# A nanobody against a single-stranded DNA-binding protein

The target is a single-stranded DNA-binding protein from Bacillota.

Target sequence: MENNHVELKGTLTRNIEVSKSQKGNSFTKFTLKCLRDDQGTRFDYVGCIAFSEIAEELEKVGTSNTKFKIIGNLQTSSYKKDDQKIYSMNVVVESFELSNE

Starting nanobody, numbered sequentially along the chain: EVQLVESGGGLVQPGGSLRLSCAASGFTFSYYTMSWVRQAPGKGLEWIGRIDNGGRTDYNPSLKSLVTISRDNSKNTLYLQMNSLRAEDTATYYCARVKGFYRDGSSYYILIGYWGQGTTVTVSS

Folding the sequences together gives this model.
């Protein structure tokens, strides 16, 4: 999307595991470990979610320490806990590639 | 609505060259990896190559010496340059937007999100 576009390179922190929703749709939530600085000492751990065929393909190749380039968009979700809204934010994966850098 | 429209196909002599174009609309072209695939008559799909949003290319090893993929993000256009064409290169050529790509040595996998209608190339004397 023109107004909501994310490109990340990083590594998986664990193997991709696909889950099914109550409607039977495939999805996976995973964390991408992204380098923050050129010194290689700081990292961001970015929450990502993929759906349907993207999730299924990621499960085939996505093992711990696999390097990926992710194109996606940021989406938020919320739920109530103890009468307060809790917000989370994830990169929704639009496409992926193995990173050879 | 994502649209991909190929053009530039036609009849060409063996040994000739041809440049195919793909006009993209309905999405921000510069964000996405694009690919060319082809299908010869009576054959399955054959991946030609891909070009990522930064301009990095990767090609089917059997076609690497014959093809060049480029893109012009200011024109929302993907290109396929083909040289030294042979009768076996007769096929319908498709432009595609990629959802997933990975390579393991000489093996590759590509997940296509959107396809064009294709343009037909005939290589014949």
């Amino acid at each position: 999307m023109e107004n909501n576009h994310v490109e990340l390179k990083g590594t998986l922190t664990r193997n991709i595991e696909v889950s099914k929703s109550q409607k039977g749709n495939s999805f996976t939530k995973f964390t991408l470990k992204c380098l923050r600085d050129d010194q290689g000492t700081r990292f961001d751990y970015v929450g990502c979610i993929a759906f349907s065929e993207i999730a299924e393909e990621l499960e085939k190749v996505g093992t711990s320490n696999t390097k990926f380039k992710i194109i996606g968009n940021l989406q938020t979700s919320s739920y109530k806990k103890d009468d307060q809204k809790i917000y989370s934010m994830n990169v929704v994966v639009e496409s992926f590639e193995l990173s050879n850098e | 609505e994502v649209q991909l429209v190929e053009s530039g196909g036609g009849l060409v002599q063996p040994g000739g060259s041809l440049r195919l174009s793909c006009a993209a609309s309905g999405f921000t072209f510069s964000y996405y990896t694009m690919s060319w695939v082809r299908q010869a008559p009576g054959k399955g799909l054959e991946w030609i190559g891909r070009i990522d949003n930064g301009g990095r290319t990767d090609y089917n090893p059997s076609l690497k010496s014959l093809v060049t993929i480029s893109r012009d993000n200011s024109k929302n256009t993907l290109y396929l340059q083909m040289n030294s064409l042979r009768a076996e290169d007769t096929a319908t050529y498709y432009c595609a937007r990629v959802k997933g790509f990975y390579r393991d040595g000489s093996s590759y996998y590509i997940l296509i999100g959107y396809w064009g209608q294709g343009t037909t190339v005939t290589v014949s004397s």

Every structure and binding effect described here is a computational prediction, not a measurement.

## CDR1, CDR2 and the target's N-terminal region

Step 1. With Y31R+N53Y, the binder is expected to bind far less tightly. In the starting design, Tyr31 of CDR1 rests against target Glu2 and His5, while Asn53 of CDR2 hydrogen-bonds to target Glu7 and Lys69. The variant has no reliable placement on the target, so the cause can only be inferred: arginine may replace a flat ring poorly, or tyrosine may crowd a small polar site. The starting sequence remains the working design.

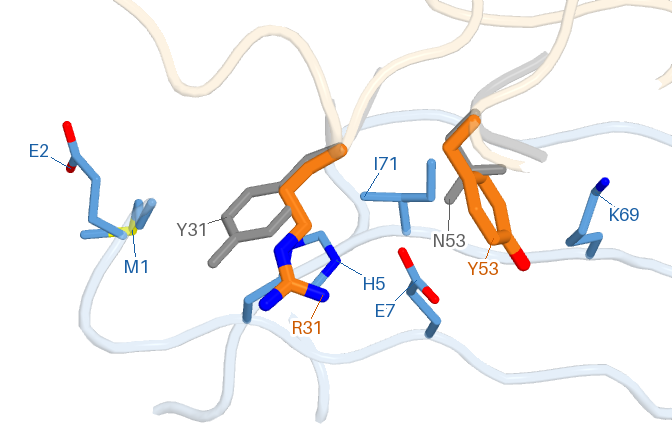
Y31R+N53Y near target Glu2, His5, Glu7 and Lys69, with old side chains in gray, new ones in orange and target residues in blue. In every panel, a dashed line is a polar contact in that particular model; the text follows the consensus of the predictions, so the two can differ.

Step 2. G54D+G100A versus the working design: stronger predicted binding. In CDR2, Gly54 has no stable partner, whereas Asp54 forms a salt bridge with target Lys69, despite lying near the target's negative Glu7. In CDR3, Gly100 only grazes target Phe96, and alanine adds a methyl group that packs against it. Binder Leu111 loses touch with target Ile54. Either mutation could supply the gain, and both are kept.

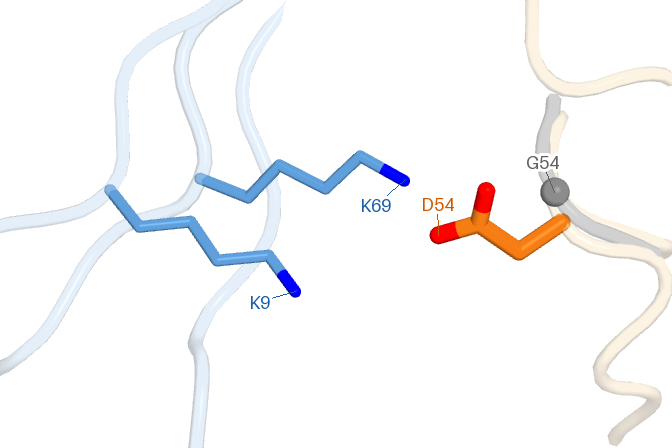
G54D with target Lys9 and Lys69.

Step 3. With Y31D+R50S applied, predicted binding is greatly reduced, and no dependable complex emerges. Aspartate puts a negative charge where the binder's ring meets target Glu2, and serine is probably too short and neutral to replace the salt bridge from CDR2's Arg50 to target Glu97. Both are discarded.

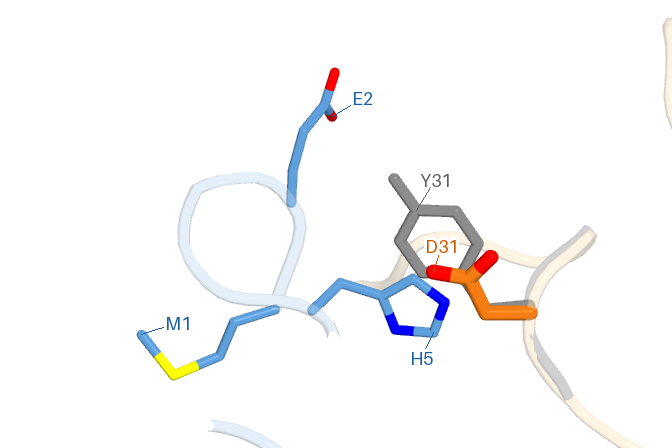
Y31D, overlaid on the earlier design's pose, with target Met1, Glu2 and His5.

## CDR3 and the target's C-terminal strand

Step 4. Relative to the working design, A100Y+F101M makes a far poorer predicted binder. Binder Ala100 sits against target Phe96, and binder Phe101 pairs its backbone with target Phe96 and Leu98, as in a β-sheet, while touching target Glu97. The variant cannot be placed with confidence. Tyrosine may be too bulky to let the strands meet, though methionine could also contribute. Neither is kept.

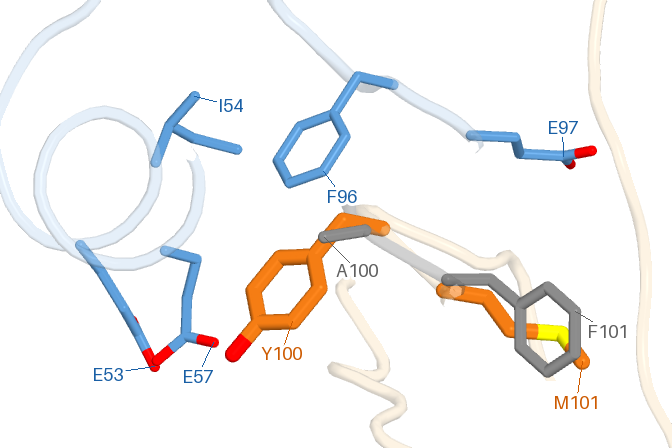
A100Y+F101M with target Ile54, Glu57, Phe96 and Glu97.

Step 5. With K99L+F101I, the binder is expected to bind less tightly. Both positions retain their backbone hydrogen bonds, but Leu99 cannot make lysine's salt bridge to target Glu53, and Ile101 gives up the ring's contact with target Glu97. Binder Thr33 also loses its hold on that glutamate. Side-chain contacts thus seem to matter even when strand pairing survives. The working design is unchanged.

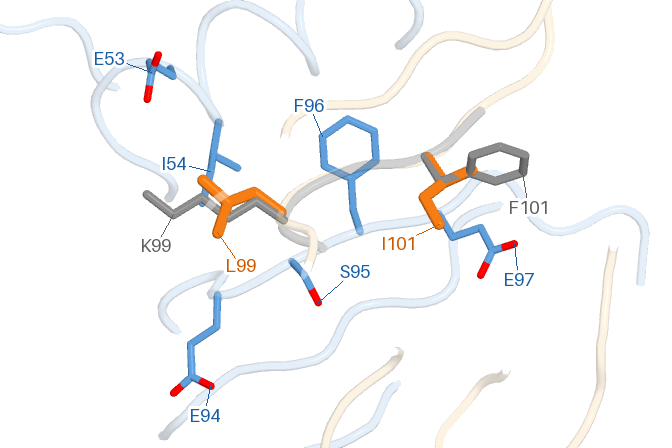
K99L+F101I with target Glu53, Ile54, Phe96 and Glu97.

## The flanks: the target's helix and N-terminal loop

Step 6. Y31L+L111K versus the working design: much weaker predicted binding. Leu111 of CDR3 lies against Glu53 in the target's helix, so lysine might seem a natural partner. However, it replaces a hydrophobic surface, while Y31L removes the ring beside target Glu2 and His5. Without a trustworthy model of the complex, the two effects cannot be separated. Both mutations are dropped.

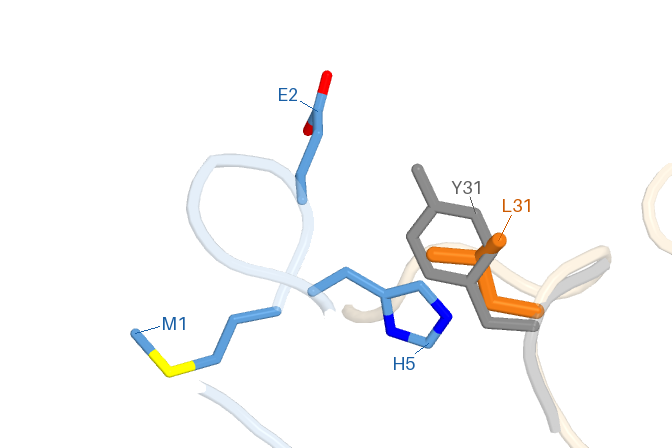
Y31L with target Met1, Glu2 and His5.

Step 7. With R50K+L111Y applied, modelled binding is reduced. Lys50 preserves the salt bridge to target Glu97, and Tyr111 leans on target Glu57 where leucine meets target Glu53. The larger ring may fit the helix less well, or lysine may hold a carboxylate less effectively than arginine's forked tip. The binder keeps Arg50 and Leu111.

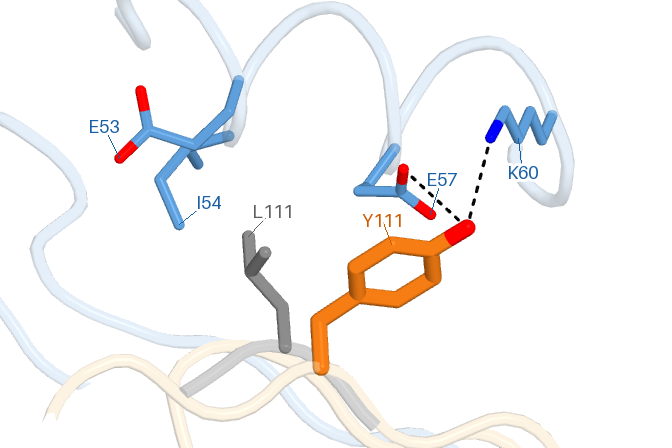
L111Y with target Glu53, Ile54, Glu57 and Lys60.

## The paired strands and their neighbours

Step 8. Relative to the working design, Y31H+F101R gives a poorer predicted binder. His31 packs against and hydrogen-bonds to target His5, but lacks tyrosine's contact with target Glu2. Arg101 keeps the backbone pairing and trades packing on target Glu97 for salt bridges to target Glu97 and Glu101. Exposed salt bridges compete with water, so these may not repay the lost packing. The pair is set aside.

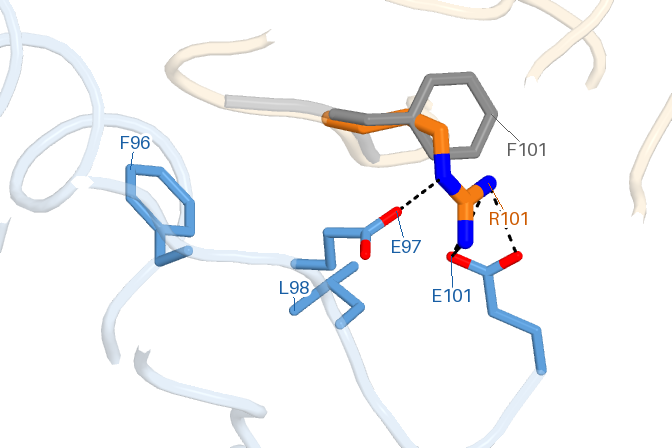
F101R with target Phe96, Glu97, Leu98 and Glu101.

Step 9. With N53K+A100M, the binder is expected to bind much less tightly, and its position on the target becomes uncertain. Lysine brings a positive charge to where Asn53 hydrogen-bonds with target Glu7 and the positive Lys69. Methionine, like tyrosine in step 4, may overfill the space beside target Phe96. Neither goes forward.

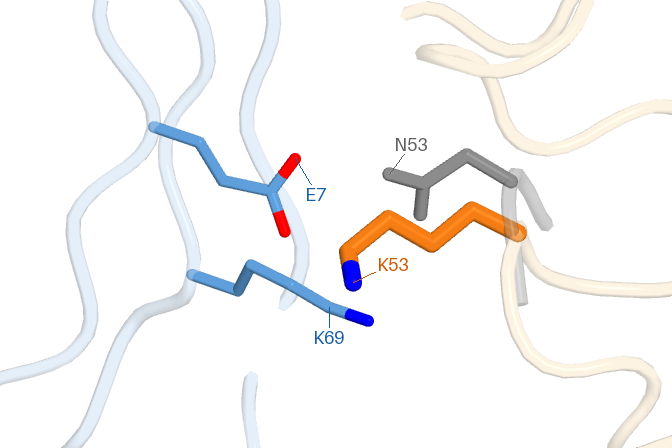
N53K with target Glu7 and Lys69.

Step 10. Y32V+F101P versus the working design: far weaker computed binding, with no convincing bound arrangement. Tyr32 of CDR1 covers target Ile71 and hydrogen-bonds to target Glu94 and the Met1 backbone, which valine's short, nonpolar side chain cannot do. Proline has no backbone NH, so it probably disrupts the pairing with target Phe96 and Leu98. Both are rejected.

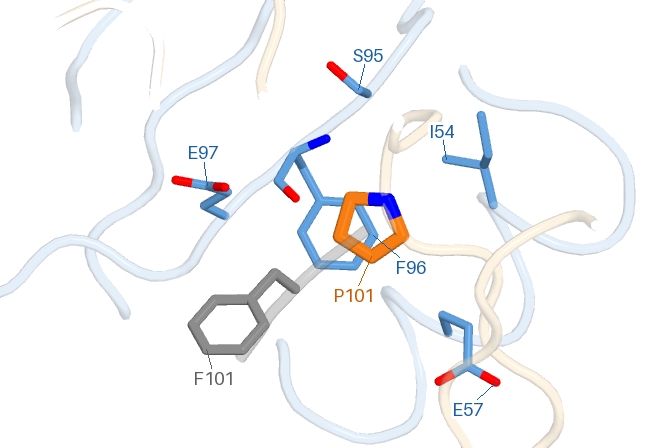
F101P, overlaid on the earlier design's pose, with target Ser95, Phe96 and Glu97.

Step 11. With K99E+Y102Q applied, binding is predicted to fall sharply. Tyr102 of CDR3 nestles against target Val61, Phe96 and Leu98 and hydrogen-bonds to target Glu57. Polar glutamine likely covers this hydrophobic patch poorly, and K99E could turn attraction to target Glu53 into repulsion. No reliable structure is available to check either idea, and the working design stands.

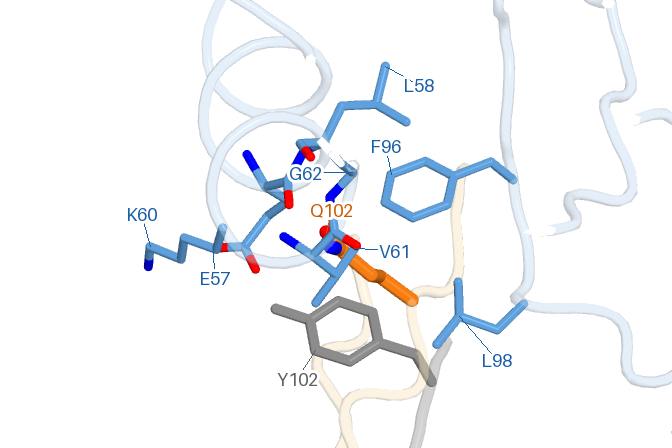
Y102Q, overlaid on the earlier design's pose, with target Glu57, Val61, Phe96 and Leu98.

## Outer CDR3 and the contacts to target Glu53 and Glu97

Step 12. Relative to the working design, Y109H+I112L makes a better predicted binder. Neither CDR3 position holds a steady contact with the target just before or after the change, so the contacts do not explain the gain. Both mutations join the working design.

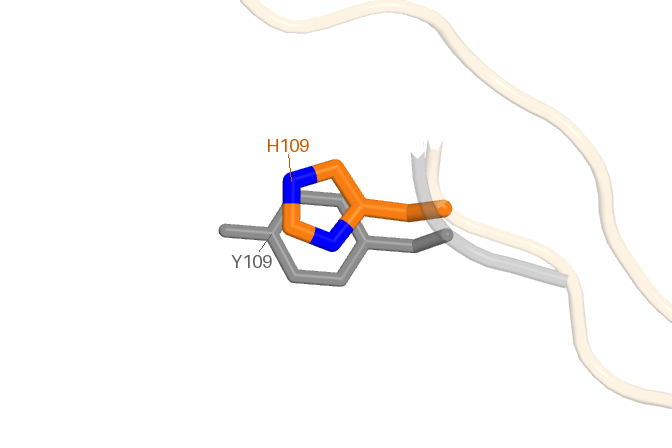
Y109H, with no target residue close enough to be drawn.

Step 13. With T33S+D104I, the binder is expected to bind more tightly. In CDR1, Ser33 keeps threonine's hydrogen bond to target Glu97 but no longer packs against it. Position 104 in CDR3 has no lasting partner in either form. Removing a negative charge may suit this acidic target, although no new contact accounts for the result. Both are carried forward.

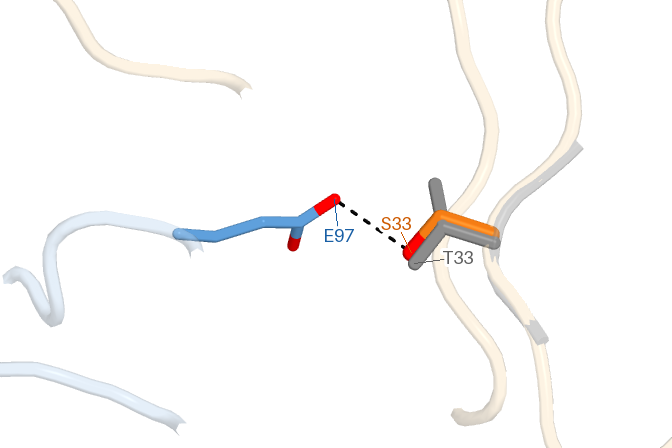
T33S with target Glu97.

Step 14. S33A+K99L+I110V versus the working design: stronger predicted binding. Ala33 gives up the hydrogen bond to target Glu97. Leu99 keeps its backbone bond to target Phe96 but loses the salt bridge to target Glu53 and the packing on target Ile54. Position 110 in CDR3 still has no steady partner. Target Lys69 also loses a salt bridge with binder Asp52 and an unfavorable proximity to binder Arg56.

The contacts offer no clear explanation, though the lost polar bonds may barely have repaid the cost of shedding water. K99L also appears in the weaker variant of step 5, so its own contribution is unresolved. All three mutations are kept.

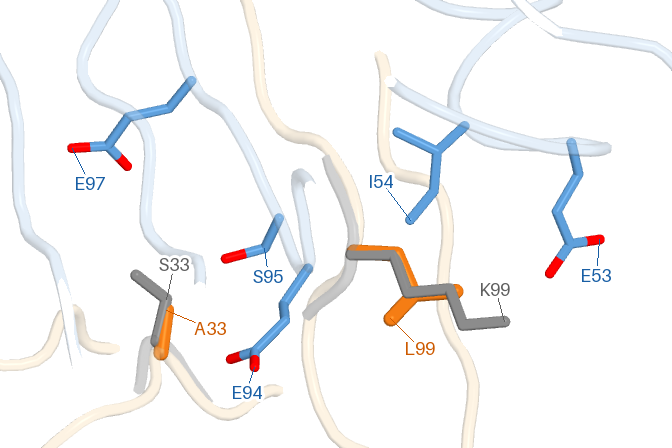
S33A+K99L with target Glu53, Ile54 and Glu97.

## Around target Glu97 and Leu98

Step 15. With D52P+R103L applied, predicted binding is roughly maintained. Proline removes CDR2's negative Asp52 from beside target Glu97 without making a stable contact of its own, and binder Arg56 is no longer close to target Lys9. In CDR3, leucine only brushes target Leu98, as arginine does. Relieving like-charge pairs brings no clear net benefit here, and neither mutation is adopted.

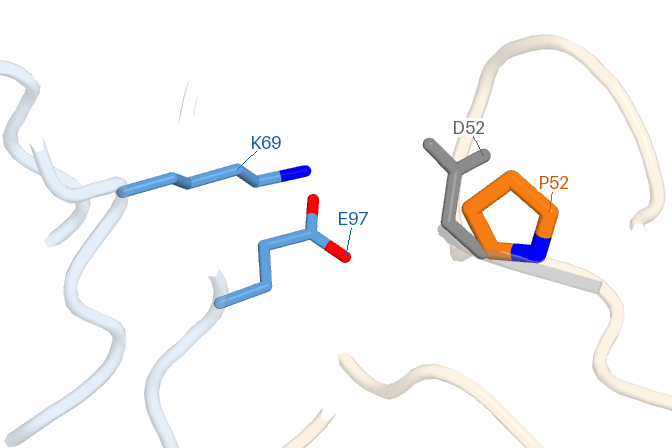
D52P with target Lys69 and Glu97.

Step 16. Relative to the working design, F101Y+Y102T yields a poorer predicted binder. Tyr101 retains the strand pairing and adds packing on target Glu97. Thr102 still reaches target Val61 and Leu98 but loses target Glu57 and Phe96. Binder Tyr32, Asp52 and Ile104 gain contacts with target Met1, Lys69 and Leu98, respectively, yet the missing ring at 102 plausibly outweighs them. The pair is not retained.

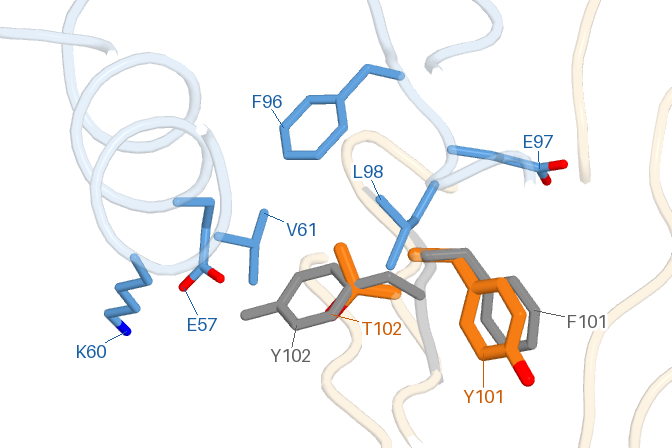
F101Y+Y102T with target Glu57, Val61, Phe96, Glu97 and Leu98.

## The whole interface

The best design is the one from step 14, which carries T33A+G54D+K99L+G100A+D104I+Y109H+I110V+I112L. Its complex is modelled with confidence, and it is predicted to bind far better than the starting nanobody.

Final sequence: EVQLVESGGGLVQPGGSLRLSCAASGFTFSYYAMSWVRQAPGKGLEWIGRIDNDGRTDYNPSLKSLVTISRDNSKNTLYLQMNSLRAEDTATYYCARVLAFYRIGSSYHVLLGYWGQGTTVTVSS

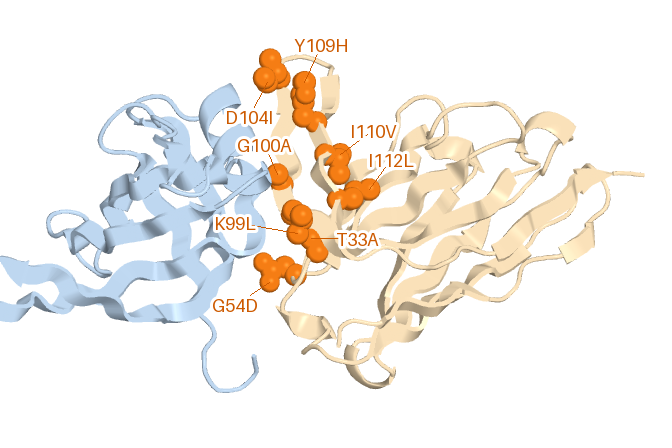
The final complex, with the target in pale blue, the binder in pale orange and side chains that differ from the start as orange spheres.

The predictions favor a binder whose CDR3 backbone, at positions 99 and 101, pairs with target Phe96 and Leu98. Around that pairing they favor a small alanine at 100, phenylalanine at 101, a tyrosine at 102 spanning the hydrophobic patch and target Glu57, and leucine at 111 against the helix. In CDR1, the preferred residues are Tyr31 against target Glu2 and His5, and Tyr32 against target Ile71 and Glu94. CDR2 supplies the polar matches: Arg50 for target Glu97, Asn53 for target Glu7 and Lys69, and Asp54 for that same lysine. Binder positions 33 and 99 can do without polar side chains.

Because the mutations come in groups, warnings about single positions remain inferences. The predictions argue against bulk at binder positions 53 and 100, proline in the paired strand, a negative charge at 31 or 99, and replacing the tyrosines at 31, 32 or 102. On this acidic surface, they favor preserving a close fit over trading it for extra salt bridges.